# Side-chain swaps in a minibinder for the ribonuclease P protein

The target was the protein component of ribonuclease P from Actinomycetota, part of the enzyme that trims the 5′ ends of precursor tRNAs. The site examined combined a strand, helices and nearby loops, with both hydrophobic and basic side chains.

Target sequence: MLPAQYRMTRSTEFGATVSRGTRAAQPDLVLYTLRSDETGEPGPRVGLIVSKAVGNAVVRHRVSRRLRHAARGILERLDSRDRVVIRALPRSRDAGTQRFEQELHTALDRIHARTITARNGAPS

Starting binder, 66 residues: EEKIEKEEFEIELDDDERGKMYLFFDEDDEFLGFIIIIKRKDGGIYSIKIYTKDNNLKEELLKLIQ

A model of the two together, with the target as the first chain:
Amino acid sequence: MLPAQYRMTRSTEFGATVSRGTRAAQPDLVLYTLRSDETGEPGPRVGLIVSKAVGNAVVRHRVSRRLRHAARGILERLDSRDRVVIRALPRSRDAGTQRFEQELHTALDRIHARTITARNGAPS
Amino acid sequence: EEKIEKEEFEIELDDDERGKMYLFFDEDDEFLGFIIIIKRKDGGIYSIKIYTKDNNLKEELLKLIQ
């Protein structure tokens, strides 16, 4: 279960994260991350997108619950500036929490590798 | 068979706001834009926010949520 202080509830944060964030796709989900220097609500904040493509209301609720649990596993890798959106893909209806958590860690690894490369592009 | 994938979901909002967010992606999962509709408790529209990567898409995306 994801504690309430880490839940993304503002629509503008959802929009900013998916539009400006760094994307990493996995078989069952797509992860979007945005690191902002502007102060807003304390983070990190994690939001979920579970659309009708995933399934009916019962299936979507189950997937959302599993994703919230898995998101707890990546909180220690985030700080107050981080905004994260997890977009469930149709295959997610058949994925368990452990698989989601593994995919989240892998996606973060890919995003962090890209971020480090972009930040270190200038010679020092 | 080029399609804009529409993903609709309800957003939990602070301060008793009820809203829907529509996210749009192309066939390659590239983000195209979003539309957020915030409604009052009595059902009327309080706010509409729209963002698109390409301004030419705004009218097309608005048609998809009608």
């Amino acid at each position: 279960m994801l504690p309430a202080q880490y839940r993304m509830t503002r629509s503008t944060e959802f929009g900013a994260t998916v539009s400006r964030g760094t994307r990493a796709a996995q078989p069952d989900l797509v992860l979007y991350t945005l690191r902002s220097d502007e102060t807003g609500e304390p983070g990190p904040r994690v939001g979920l997108i579970v659309s009708k493509a995933v399934g009916n209301a019962v299936v979507r609720h189950r997937v959302s619950r599993r994703l919230r649990h898995a998101a707890r596993g990546i909180l220690e890798r985030l700080d107050s500036r981080d905004r994260v959106v997890i977009r469930a893909l149709p295959r997610s209806r058949d994925a368990g929490t452990q698989r989601f958590e593994q995919e989240l860690h892998t996606a973060l690894d890919r995003i962090h590798a890209r971020t480090i490369t972009a930040r270190n592009g200038a010679p020092s | 068979e080029e399609k804009i994938e529409k993903e609709e979901f309800e957003i939990e909002l602070d301060d008793d706001e009820r809203g829907k967010m529509y996210l749009f992606f192309d066939e390659d999962d590239e983000f195209l834009g979003f539309i957020i509709i915030i409604k009052r408790k009595d059902g009327g529209i309080y706010s509409i926010k729209i963002y698109t990567k390409d301004n030419n898409l705004k009218e097309e995306l608005l048609k998809l949520i009608q």

All structures and binding effects described here were computed, and none was measured. Each variant was built on the running best and compared with it. Swaps always refer to binder residues.

## 1. I36V

I36 sat on the third strand of the starting binder, which had no reliable pose on the target and so no assignable contacts. Logged I36->V. Predicted affinity for the target: about the same. Removing one methyl group left the placement unresolved, and the starting design remained the running best.

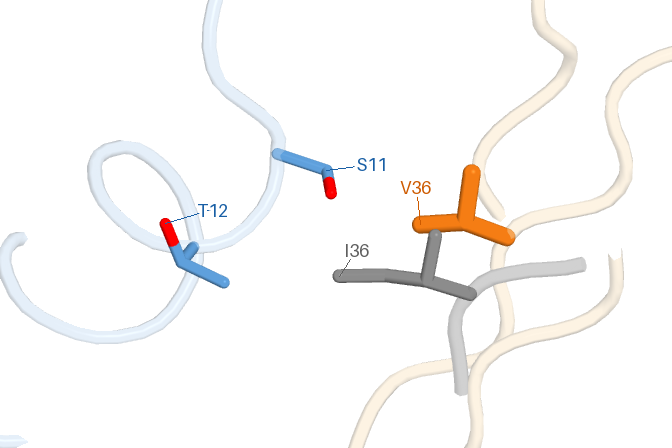
I36->V near target S11 and T12, with the old side chain gray, the new one orange and target residues blue, as in all close-ups. In every panel, a dashed line is a polar contact in that particular model; only those that persist from model to model count as bonds in the text.

## 2. E12K/D29A

E12 lay on the binder's first strand and D29 in a loop, neither with known partners. With E12->K/D29->A, the predicted hold on the target loosened. The pose stayed uncertain. Losing acidic groups may have been unhelpful against such a basic protein, but no contacts could confirm that.

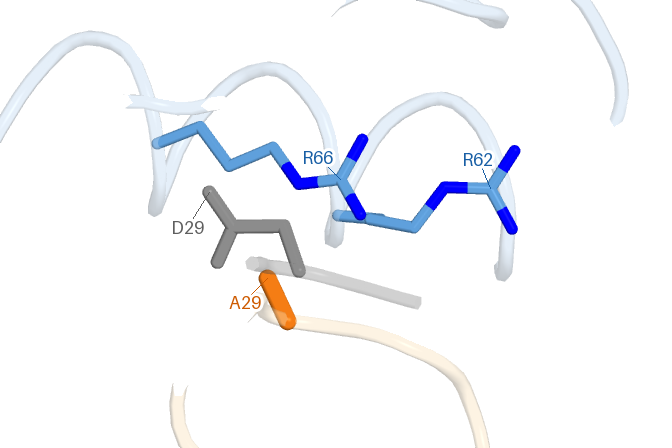
D29->A near target R62 and R66, with the old binder laid onto the new pose.

## 3. L13S

L13, also on the first strand, had no established contacts. Carrying L13->S, the binder was essentially unchanged in predicted binding. The small polar side chain brought no dependable pose, so the variant said little about this position.

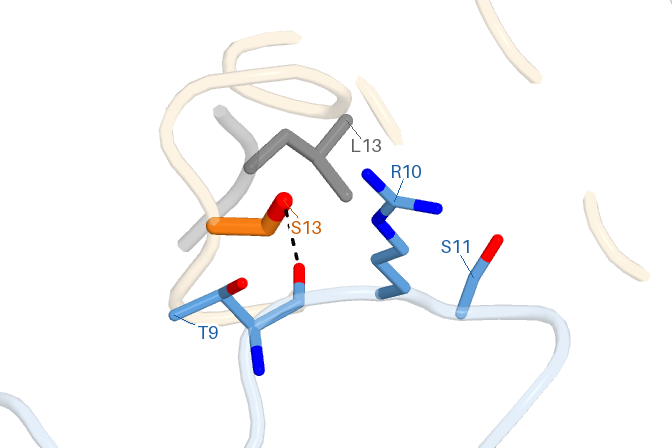
L13->S near target T9, R10 and S11.

## 4. F9N/F34Y

F9 on the first strand and F34 on the third had no assignable partners. Logged F9->N/F34->Y. Predicted affinity: greatly improved. This variant became the running best.

A well-defined pose appeared, with the binder's first strand paired backbone to backbone with target L48, V50 and K52. Binder N9 lay against target I49, V50 and S51 and hydrogen-bonded to the S51 backbone, while Y34 rested on target G15 and S19 in a helix. A compact amide plausibly suited the strand edge better than a bulky ring, although neither swap was tested alone.

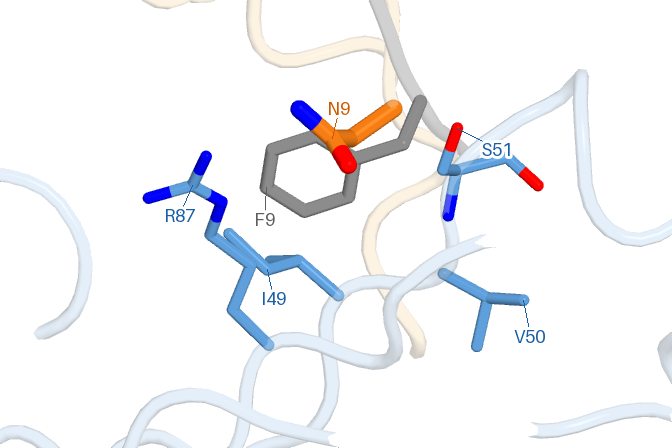
F9->N with target I49, V50, S51 and R87, the old binder laid onto the new pose.

## 5. E12T

Binder E12 now leaned on target L48 and paired with its backbone, hydrogen-bonded to S64 and formed a salt bridge with R68. With E12->T, the modelled hold loosened sharply. No reliable pose survived. Threonine generally suits strands, so the likelier problem was that its short, branched side chain could not replace the polar link to the helix bearing R68.

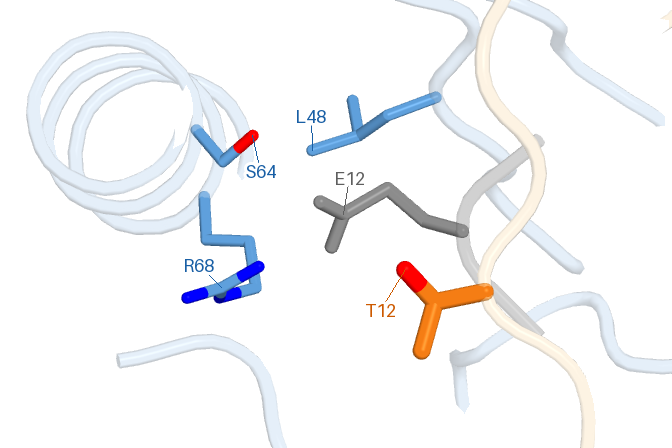
E12->T with target L48, S64 and R68, the variant laid onto the earlier pose.

## 6. E10D

Binder E10 paired with the backbone of target V50 and made a salt bridge to R60. Carrying E10->D, the binder was about level with the running best in predicted binding. D10 kept both interactions, and binder E7 gained contact with target S51. The flexible arginine could apparently meet an acid of either length. The swap was not retained.

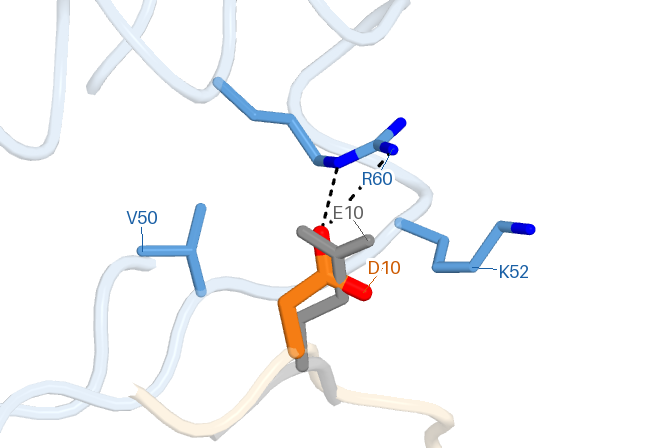
E10->D with target V50, K52 and R60.

## 7. F31W/I36V

The binder's loop residue F31 covered target V18 and S19, and I36 touched target S11. Logged F31->W/I36->V. Predicted affinity: much worse.

W31 kept S19 but lost V18, while V36 still reached S11. Binder E12 lost its links to target L48 and S64, despite small gains elsewhere. The larger ring may have disturbed the binder's seating, but I36->V could not be cleared, having been tried alone only on a design without a settled pose.

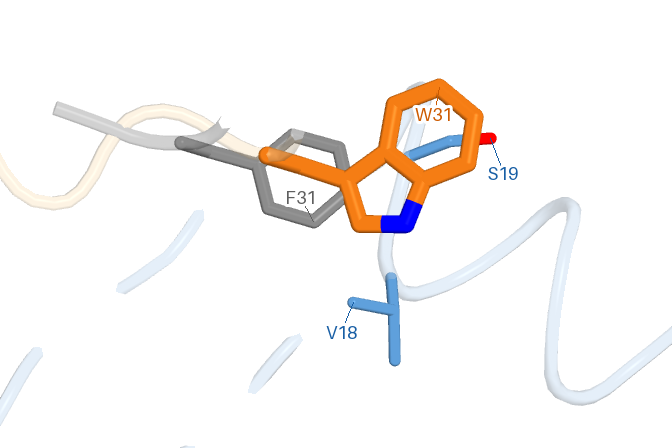
F31->W with target V18 and S19.

## 8. N9W/L23F

Binder N9 contacted target I49 through S51, and L23 on the second strand lay against target R87. With N9->W/L23->F, the computed hold loosened greatly.

The pose shifted. W9 touched only target I49, F23 moved onto F14, V18 and I49, and binder E8, E10 and E12 all lost their backbone pairing. The added bulk probably pried the strands apart, and new hydrophobic contacts did not compensate.

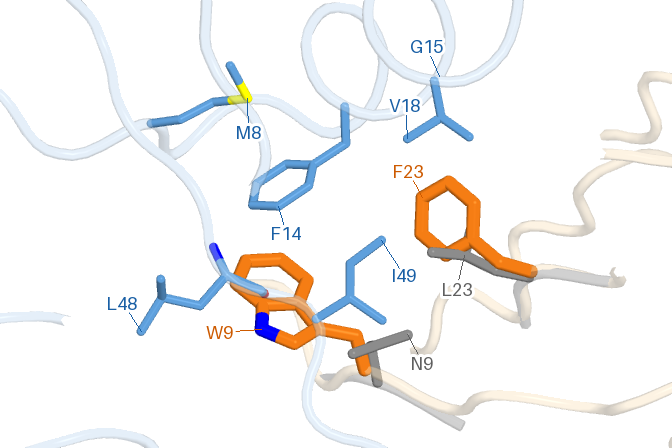
N9->W/L23->F with target M8, F14, G15, V18, L48 and I49, the old binder laid onto the new pose.

## 9. E12D/L23K

Binder E12 engaged target L48, S64 and R68, and L23 touched target R87. Carrying E12->D/L23->K, the binder was severely impaired in predicted binding.

D12 kept L48 and the R68 salt bridge but not S64. K23 left R87 for target V18, and binder L13, D14 and M21 lost contact with target F14, T9 and I49, respectively. Lysine beside an arginine and a hydrophobic patch was a plausible cause, though this pair could not establish it.

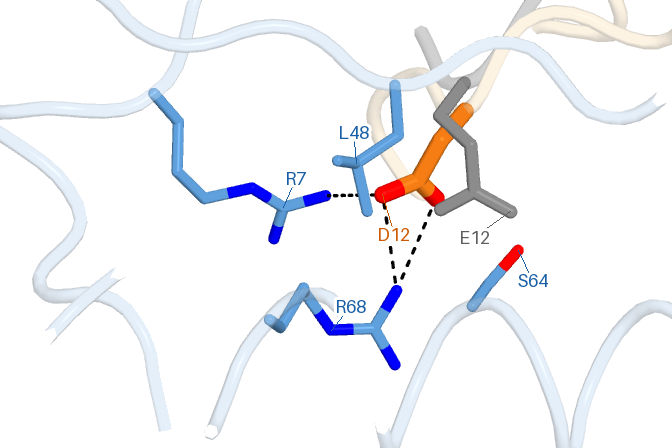
E12->D with target R7, L48, S64 and R68.

## 10. N9V/I36N

Binder N9 supplied the hydrogen bond to the target S51 backbone, and I36 rested on target S11. Logged N9->V/I36->N. Predicted affinity: far lower.

The binder adopted a different pose, with V9 against target F14 and I49 and N36 hydrogen-bonded to S11. Valine's side chain cannot form hydrogen bonds, which may have cost the strand its alignment. The polar swap at position 36 could also have contributed.

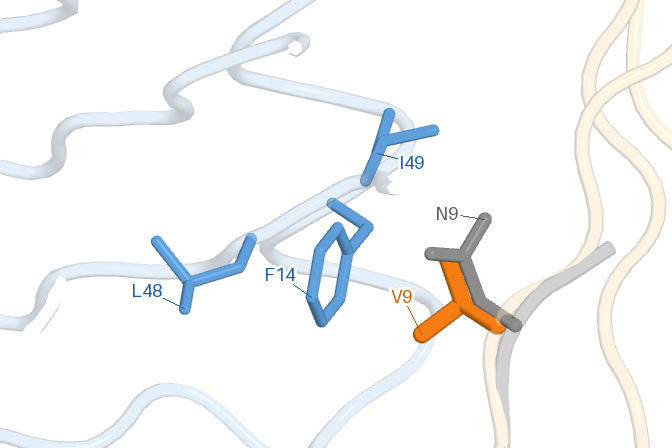
N9->V with target F14, L48 and I49, the old binder laid onto the new pose.

## 11. L13V/M21I

Binder L13 touched target T9 and F14, while M21 on the second strand covered target V18 and I49. With L13->V/M21->I, the predicted hold weakened greatly.

V13 only grazed T9, and I21 kept I49 alone. Binder E12 also lost its packing on target L48 and its bond to S64. Both replacements branch close to the backbone and reach less far, which likely left the hydrophobic patch poorly covered.

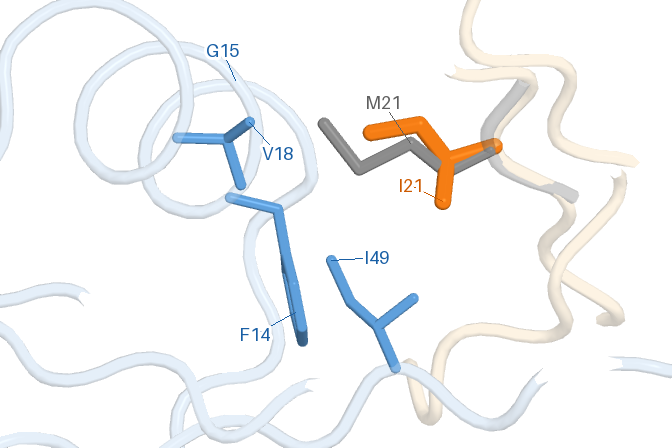
M21->I with target F14, G15, V18 and I49.

## 12. E12D/I36Y

Binder E12 linked target L48, S64 and R68, and I36 met target S11. Carrying E12->D/I36->Y, the binder fell far behind the running best in modelled binding.

Y36 stayed on S11, but the pose shifted. D12 was left merely brushing target T9, and binder E8 lost its pairing with target K52. Aspartate had stayed in place in variant 9, so the bulky tyrosine was the more likely source of the displacement.

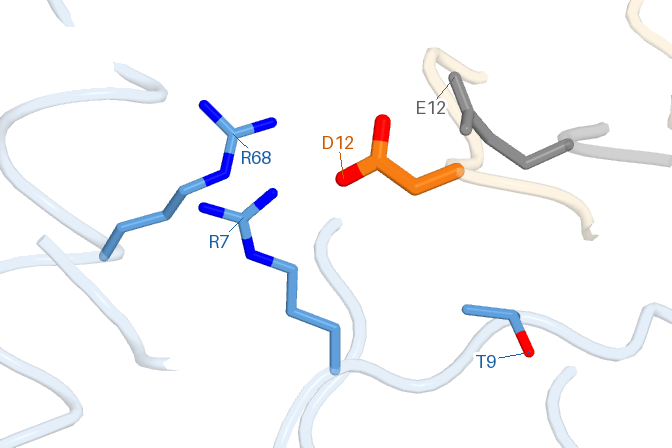
E12->D with target R7, T9 and R68, the old binder laid onto the new pose.

## 13. E12L/I36Q

The same binder positions were changed: E12, with its salt bridge to target R68, and I36, beside target S11. Logged E12->L/I36->Q. Predicted affinity: much worse. The pose became unreliable. Leucine offered R68 no polar partner, a plausible explanation, though the glutamine's share was unknown.

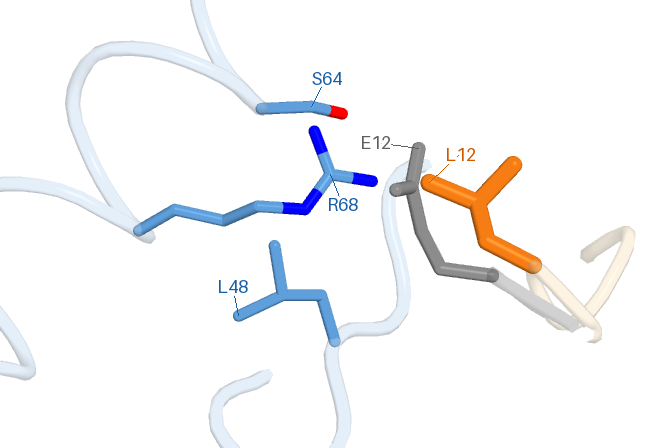
E12->L with target L48, S64 and R68.

## 14. E7I/E12A

Binder E7 and E12, toward opposite ends of the first strand, formed salt bridges with target R87 and R68, respectively. With E7->I/E12->A, the expected hold loosened drastically. The binder could no longer be placed with confidence. Removing both acids probably left too little to align the strand.

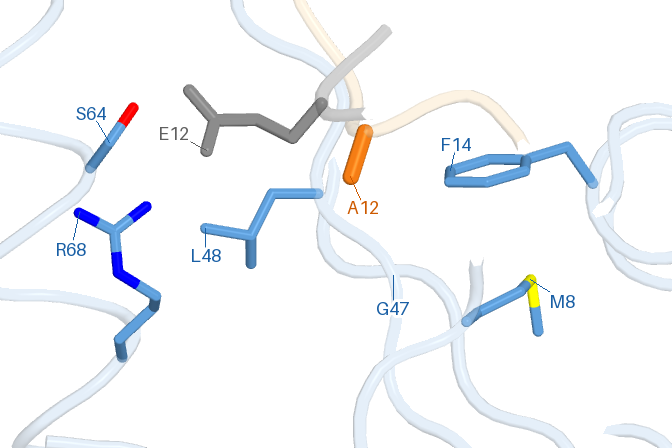
E12->A with target M8, F14, G47, L48, S64 and R68, the variant laid onto the earlier pose.

## 15. E12N

Binder E12 again started with its contacts to target L48, S64 and R68. Carrying E12->N, the binder was roughly unchanged in predicted binding. N12 preserved the L48 pairing and packing and hydrogen-bonded to both S64 and R68. Negative charge thus seemed dispensable if a polar group could still engage R68. The running best kept its glutamate.

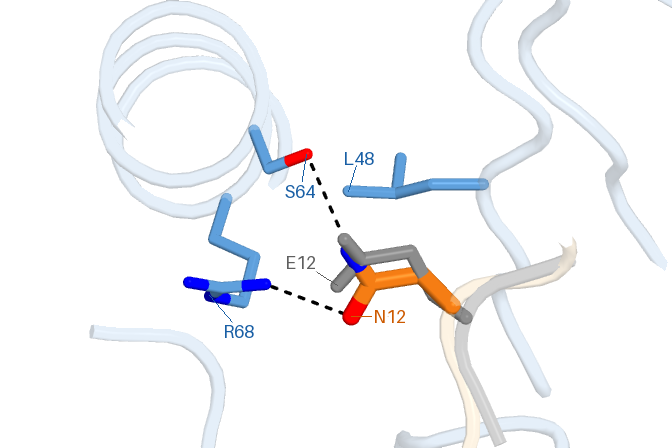
E12->N with target L48, S64 and R68.

## 16. I11M

Binder I11 pointed from the first strand toward target F14 and I49. Logged I11->M. Predicted affinity: improved. This variant became the running best.

M11 had the same partners, while binder M21 gained target F14 and E7 gained target S51. Flexible, unbranched methionine may have fitted the patch more closely. Both added contacts had also appeared in variant 7, so they alone did not explain the result.

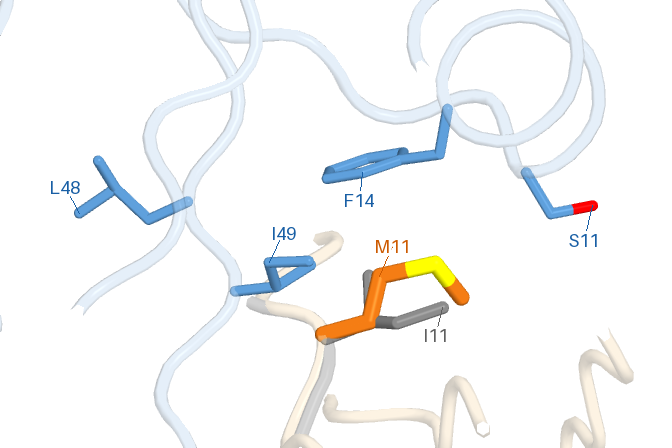
I11->M with target S11, F14, L48 and I49.

## 17. E12D/K49E

Binder E12 still engaged target L48, S64 and R68, and K49 on the fourth strand touched target T12. With E12->D/K49->E, the predicted hold was about the same.

D12 lost S64 but kept L48 and formed salt bridges with both target R7 and R68. E49 stayed on T12. Aspartate was therefore tolerable here, which pointed toward the accompanying swaps in variants 9 and 12. Neither change was kept.

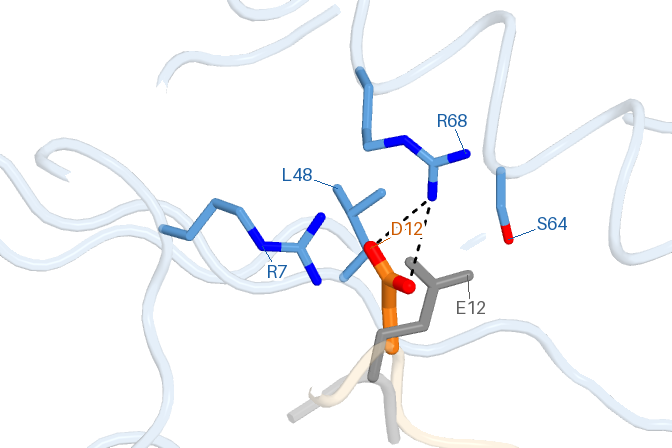
E12->D with target R7, L48, S64 and R68.

## 18. K49E

The swap at binder K49, beside target T12, was next tried alone. Carrying K49->E, the binder was on a par with the running best in computed binding. E49 kept T12 and added packing and a hydrogen bond with target S11, while binder E12 lost its packing on target L48. Either charge seemed acceptable here, and lysine stayed.

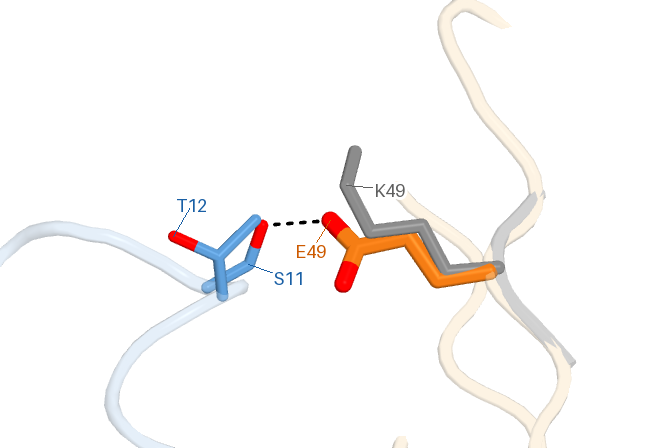
K49->E with target S11 and T12.

## 19. E10D/F31L

Binder E10 contacted target V50, K52 and R60, and F31 lay over target V18 and S19. Logged E10->D/F31->L. Predicted affinity: maintained.

D10 kept its partners and added a salt bridge to K52, L31 covered the same residues as phenylalanine, and binder D29 gained a backbone hydrogen bond to target R23. Position 31 apparently needed no aromatic ring. The running best stood.

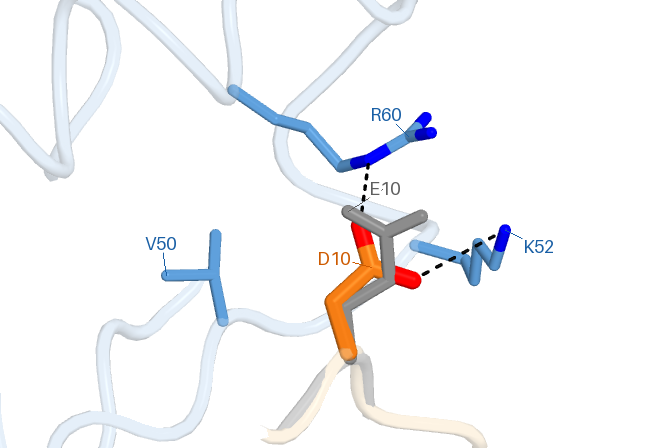
E10->D with target V50, K52 and R60.

## The overall best design

Variant 16, carrying F9->N/I11->M/F34->Y, was the overall best. It had a confidently modelled interface and was predicted to bind far better than the start.

Final sequence: EEKIEKEENEMELDDDERGKMYLFFDEDDEFLGYIIIIKRKDGGIYSIKIYTKDNNLKEELLKLIQ

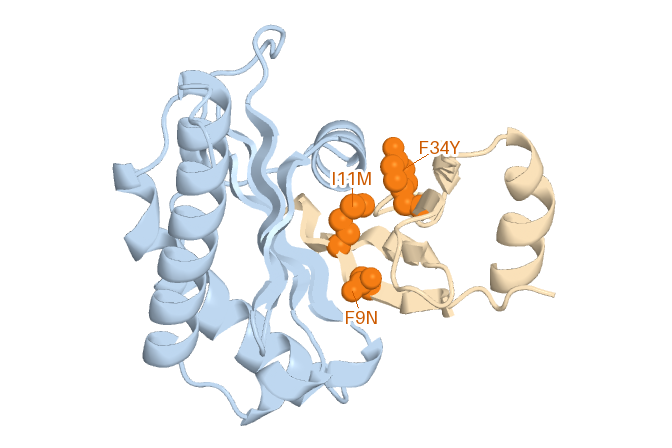
The final complex, with the target pale blue, the binder pale orange and side chains that differ from the start as orange spheres.

## What the target wants from a binder

The predictions favored a binder strand paired with the target's, through binder positions 8, 10 and 12 opposite target K52, V50 and L48. Position 9 did best with asparagine bonding to the target S51 backbone. Position 12 needed a polar group reaching target R68: glutamate, asparagine or aspartate could serve. Either acid at position 10 met target R60, and binder E7 and D15 paired with target R87 and R7.

Beside the strand, the models favored hydrophobic cover for target F14, V18 and I49, supplied by binder M11, L13 and M21. Phenylalanine or leucine at position 31, together with Y34, lay along the helix around target S19.

The predictions argued most directly against threonine at position 12. Evidence from paired swaps also disfavored nonpolar residues at 9 or 12, shorter branched residues at 13 and 21, lysine or phenylalanine at 23, tryptophan at 31 and replacing I36. Extra contacts brought no predicted benefit when the strand pairing was lost.